Editing an antibody Fv against a bacterial reactive intermediate/imine deaminase

A glutamine on one of the deaminase's helices stood out at this site, ringed by all three heavy-chain loops of the starting Fv. Every structure and binding effect described here was computed, not measured.

Target: MSKQVIFSDKVATPQVPLSRAVKVGNLIFVSGSTPYDVNHRVAKGDFRAQMVQSMESLKAILEVAGSSLDKVVKVNVILTDISNFQTMNEIYRTYFKEGNYPARTTIEAKLAGKDFLLEIECVAEA

Starting Fv: VH: EVQLVESGGGLVQPGGSLRLSCAASGFTFSDSTMSWVRQAPGKGLEWVASIVVEYGKKDYADSVKGRFTISADTSKNTAYLQMNSLRAEDTAVYYCARHTEKIPFFDLWGQGTLVTVSS VL: DIQMTQSPSSLSASVGDRVTITCRASQDIKDWLAWYQQKPGKAPKLLIYSADKLQSGVPSRFSGSGSGTDFTLTISSLQPEDFATYYCQQKLSYLSTFGQGTKVEIK

Binder residues carry H: or L: and are numbered sequentially along each chain; residues without a prefix are the target's. The heavy chain covered S83 to E98, including that glutamine, Q86. The light chain met loop residue D46 and the helix after it.

Summary for L:S93G/Y94K, the first trial: a predicted setback. Glycine gave up the hydrogen bond from L:S93 to D46, and lysine lost the backbone bond and packing that L:Y94 had there. A new salt bridge between L:K30 and E56 apparently could not make up for the loosened CDR-L3.

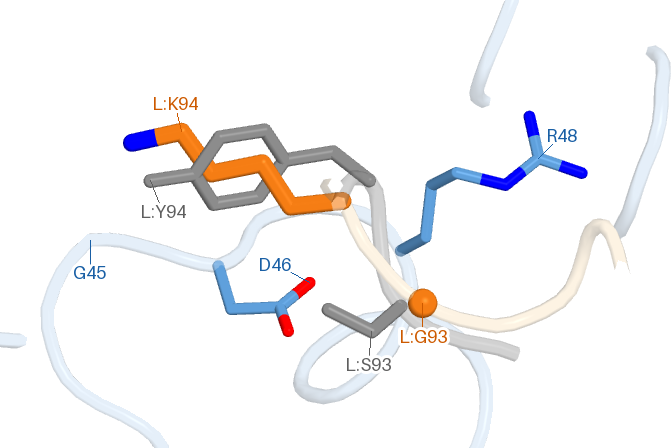
L:S93G/Y94K near G45, D46 and R48, with old side chains gray, new ones orange and target residues blue. Dashes in these pictures mark polar contacts in a single prediction; the description keeps to bonds found in a majority of the models.

Predicted binding rose with H:Y55T/L:Y94S, which became the running best. L:S94 kept the backbone bond to D46 and added hydrogen bonds to D46 and the R48 backbone, suggesting that a small polar group suited the start of this helix. H:T55 traded the ring's packing on F85 and Q86 for a bond to the S83 backbone. The two contributions could not be separated.

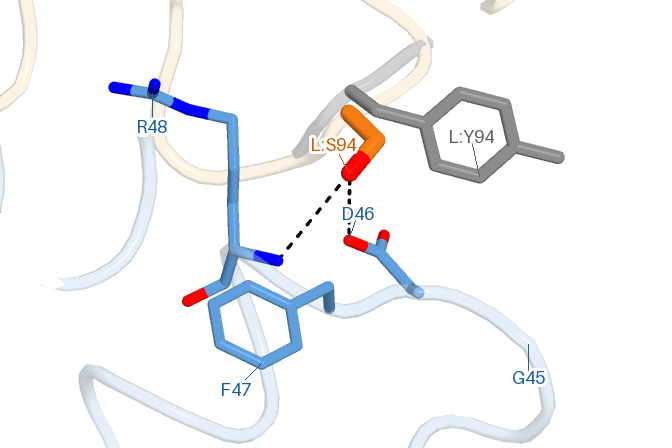
L:Y94S beside G45, D46, F47 and R48.

With H:V52L/L:S93E, affinity was expected to fall steeply. No reliable bound structure emerged. Leucine may have crowded Q86, where valine had packed, or glutamate may have been repelled by D46, the serine's former partner.

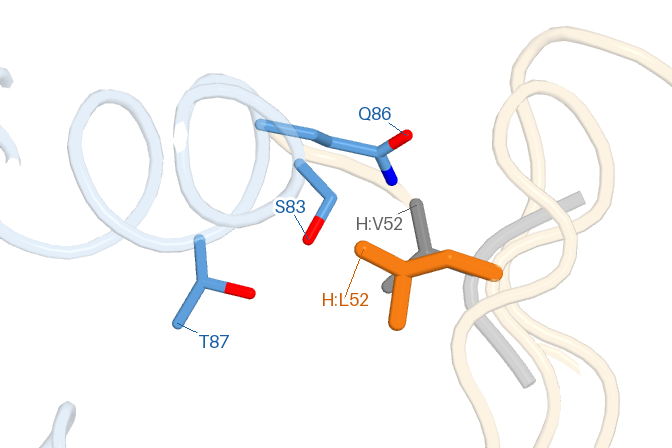
H:V52L with S83, Q86 and T87.

In the model, H:D31H/L:S93N made the binder far less sticky, and its placement was again uncertain. H:D31 had only grazed Q86 in the running best, so disturbing the L:S93 bond to D46 seemed the likelier cause.

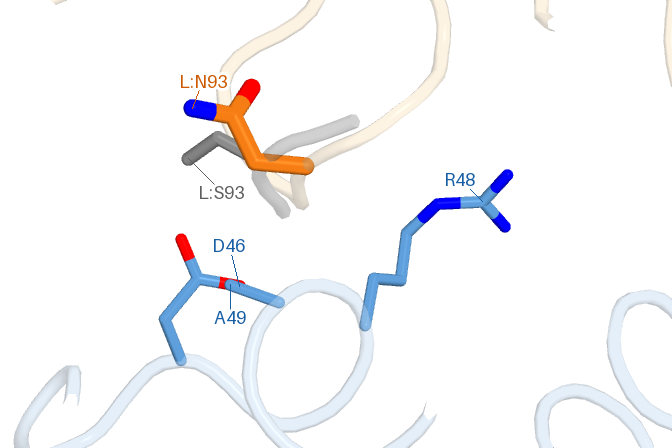
L:S93N with D46, R48 and A49.

With L:L92E/S94H, the predicted association deteriorated sharply, leaving no dependable complex to inspect. Glutamate put a charge where leucine had rested on the nonpolar A49 and V52. Histidine may have fitted poorly into the serine's hydrogen bonds, although bulk alone was a weak explanation, since tyrosine had once fitted there.

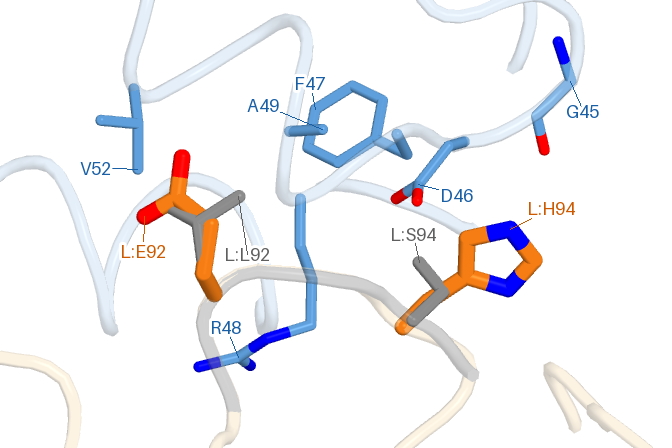
L:L92E/S94H laid onto the earlier design's pose, with G45, D46, F47, R48, A49 and V52.

L:S93K/S94T yielded a binder predicted to grip far less firmly than the running best. Despite its favorable charge, lysine merely lay against D46, without the serine's hydrogen bond. Threonine held D46 but lost R48, and L:L92 lost its backbone bond to A49, as though the loop had shifted.

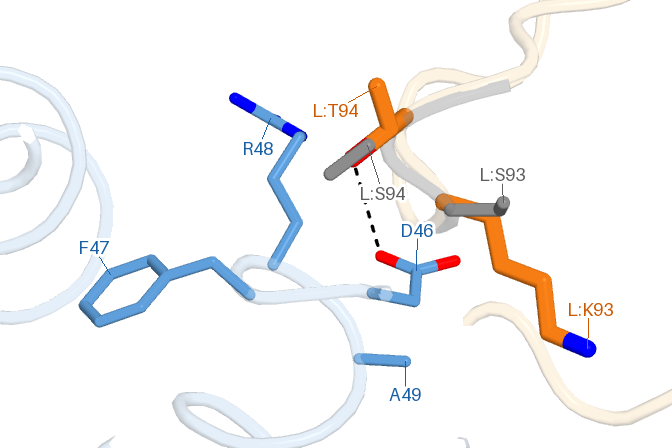
L:S93K/S94T with D46, F47, R48 and A49.

Summary for H:V52T/E101D: a computed setback. Threonine packed on Q86 as valine had. The shorter aspartate kept the salt bridge to R93 but no longer reached N89, and neighboring H:K102 lost its salt bridge to E98. That pointed toward the CDR-H3 edit.

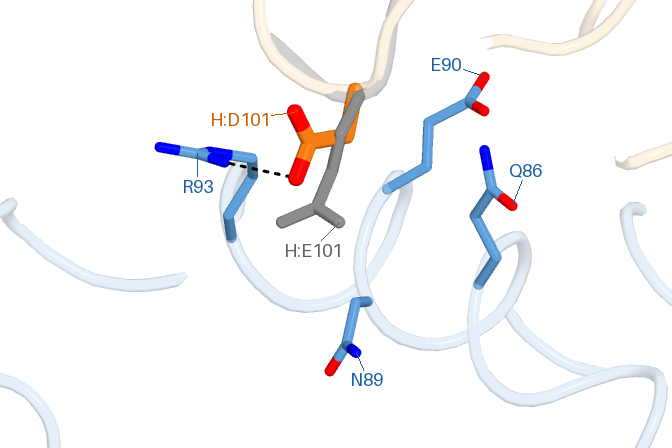
H:E101D with Q86, N89, E90 and R93.

Modelled binding stayed about level given H:S32D/L:L92F, and the pair was not kept. Phenylalanine reproduced the leucine's backbone bond to A49 and its packing on A49 and V52, so this spot seemed to accept a larger hydrophobe. H:D32, like the serine, only brushed Q86.

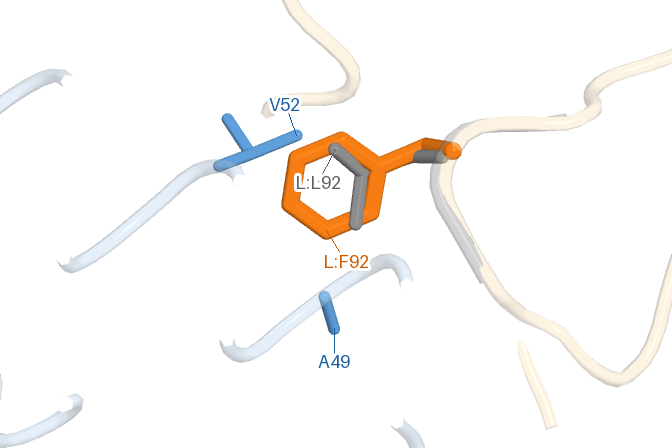
L:L92F against A49 and V52.

With H:T55I/L:K91N, a large decrease in affinity was predicted, and the Fv found no convincing placement. Isoleucine lacked a hydroxyl for the S83 backbone, but the starting tyrosine had managed without that bond. L:K91 had bonded to R48 through its backbone, which asparagine could in principle also do. The contacts left this result unexplained.

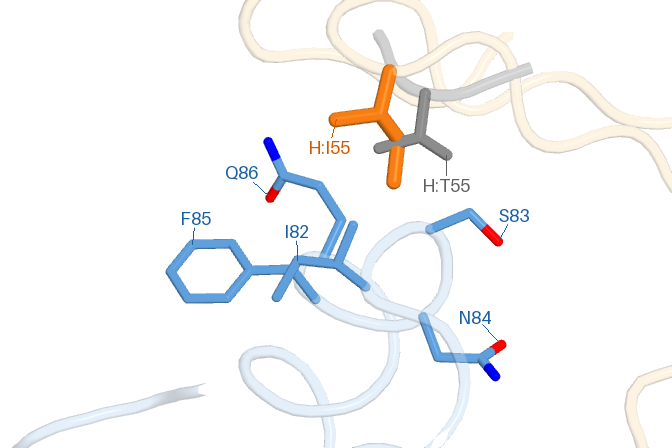
H:T55I with I82, S83, N84, F85 and Q86.

H:V52I/L:S93D rendered the binder much less sticky in the calculation, with no trustworthy structure. As in the H:V52L/L:S93E trial, a larger side chain facing Q86 came with an acid facing D46, so crowding and repulsion both remained plausible.

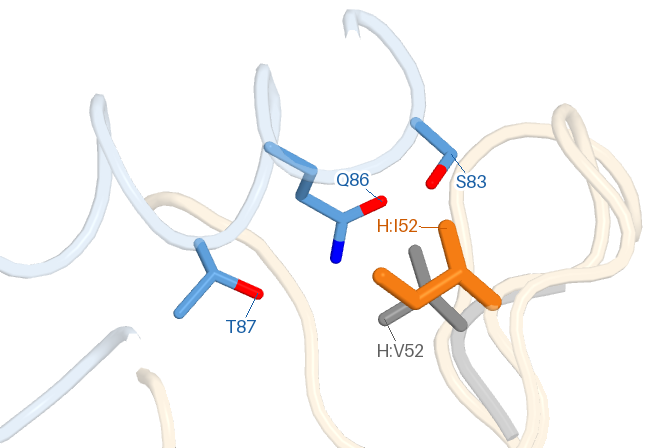
H:V52I with S83, Q86 and T87.

With H:D31S/L:S93T, the modelled association weakened greatly. H:S31 stayed as peripheral to Q86 as the aspartate had been. Threonine retained a hydroxyl yet lost the bond to D46, and L:L92 again came away from A49. Even an added methyl seemed enough to unsettle CDR-L3.

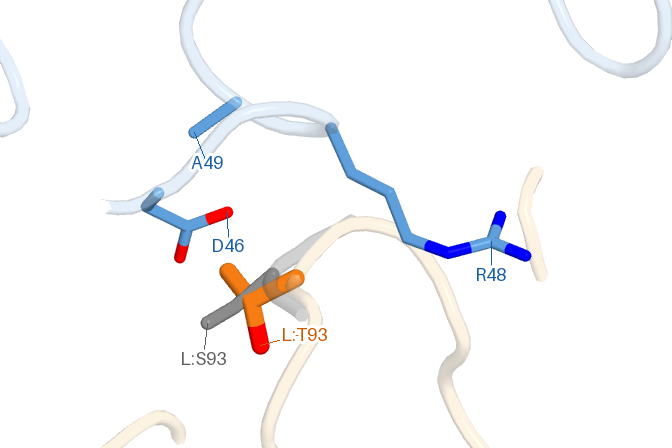
L:S93T with D46, R48 and A49.

H:V52T/T55Y yielded a binder predicted to grip more firmly, and it became the running best. The restored tyrosine gave up the S83 backbone bond but spread across S83, F85 and Q86. H:T52 still packed on Q86, and H:T33 regained its hydrogen bond to that glutamine. This suggested that the earlier gain had owed more to L:Y94S than to H:Y55T.

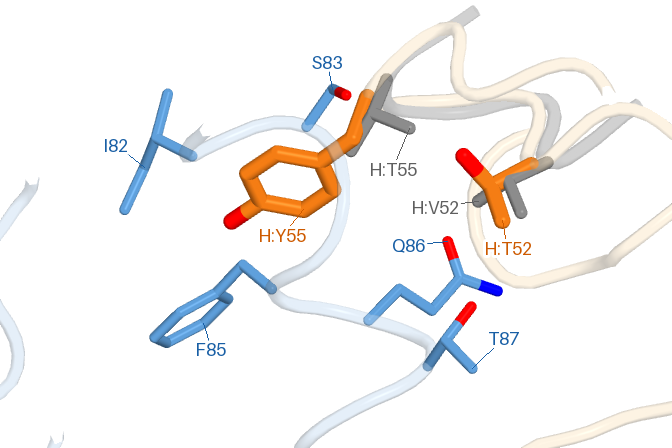
H:V52T/T55Y with I82, S83, F85, Q86 and T87.

Summary for L:D31K/S94D: a predicted improvement, carried forward as the running best. Aspartate kept the backbone bond to D46 and the bonds that serine had by then made to the F47 and R48 backbone, and it added packing on F47. A carboxylate suits the exposed amides at the start of a helix, which may have outweighed its nearness to the acidic D46. Neither residue at L:31 made steady contact, though an indirect charge effect remained possible.

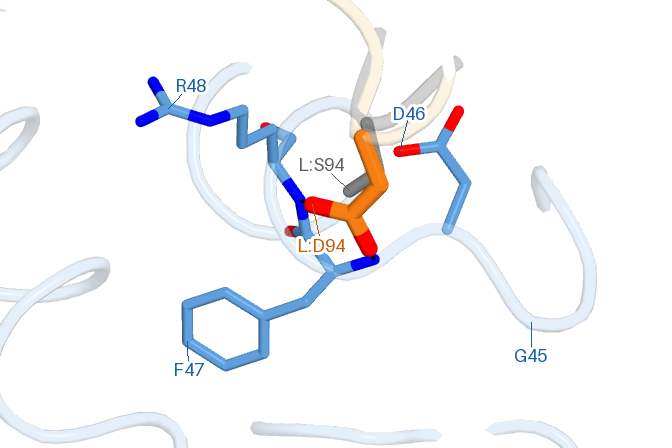
L:S94D with G45, D46, F47 and R48.

Computed binding dropped sharply given H:Y55Q/E101W. Glutamine touched S83 but lost the ring's contact with F85. Tryptophan lay on E90 and R93, but the salt bridge to R93 and the contact with N89 were gone, as was the bridge from H:K102 to E98. Bulk apparently did not substitute for paired charges.

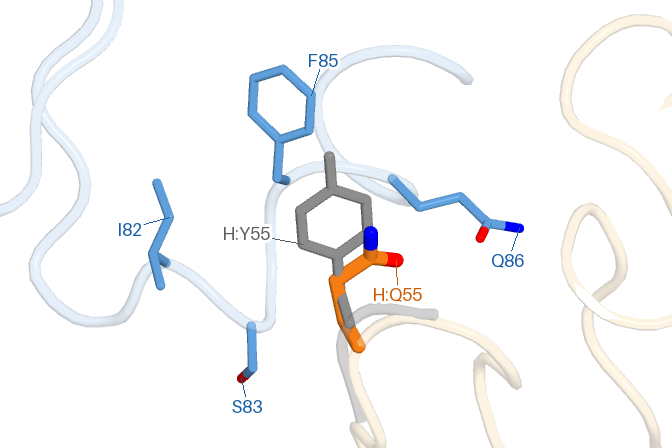
H:Y55Q with I82, S83, F85 and Q86.

With H:T100E/P104R, affinity was expected to stay roughly put, and the running best stood. Glutamate made no lasting contact where threonine had grazed E90. Arginine packed on E90, as proline had, and reached T94, but formed no salt bridge. Meanwhile L:W32 lost T94, so the changes may have cancelled.

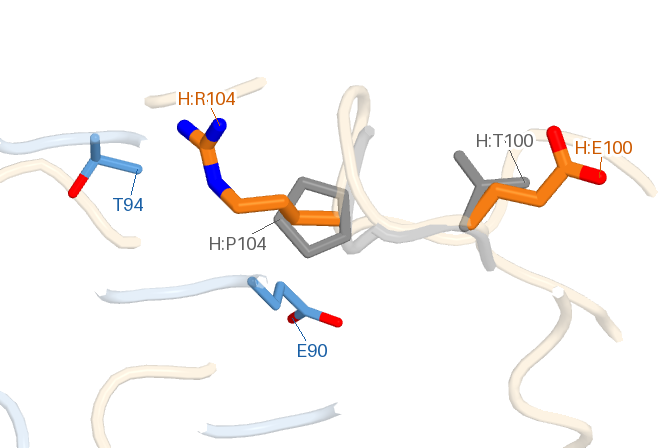
H:T100E/P104R with E90 and T94.

The best design overall carried H:V52T/L:D31K/L:Y94D. It was predicted to bind far better than the start, with a confidently modelled interface.

Final Fv: VH: EVQLVESGGGLVQPGGSLRLSCAASGFTFSDSTMSWVRQAPGKGLEWVASITVEYGKKDYADSVKGRFTISADTSKNTAYLQMNSLRAEDTAVYYCARHTEKIPFFDLWGQGTLVTVSS VL: DIQMTQSPSSLSASVGDRVTITCRASQDIKKWLAWYQQKPGKAPKLLIYSADKLQSGVPSRFSGSGSGTDFTLTISSLQPEDFATYYCQQKLSDLSTFGQGTKVEIK

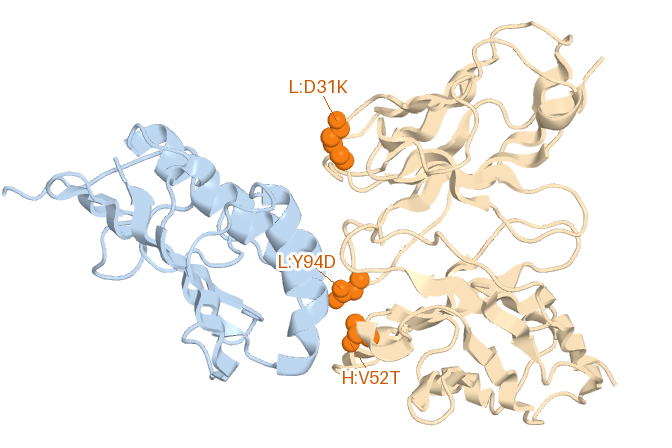
The whole final complex, with the target pale blue, the binder pale orange and side chains that differ from the start as orange spheres.

The predictions favored a precise CDR-L3 against the target's D46 to V52 stretch: leucine or phenylalanine at L:92, serine at L:93 bonding to D46, and aspartate or serine at L:94 meeting the F47 and R48 backbone. On the heavy chain, they favored a compact residue at H:52 beside Q86, tyrosine at H:55 over S83 and F85, and H:E101 and H:K102 paired with R93 and E98. H:T33 and H:H99 supplied hydrogen bonds to Q86 and E90, and L:W32 covered I91 and T94, though these positions were never varied.

Edits always came in pairs, so each preference remained an inference. The clearest thing to avoid was replacing L:S93, since every variant that did so had weaker predicted binding. Designs that enlarged H:52, put a charge at L:92, replaced L:K91, or shortened or neutralized H:E101 were also disfavored.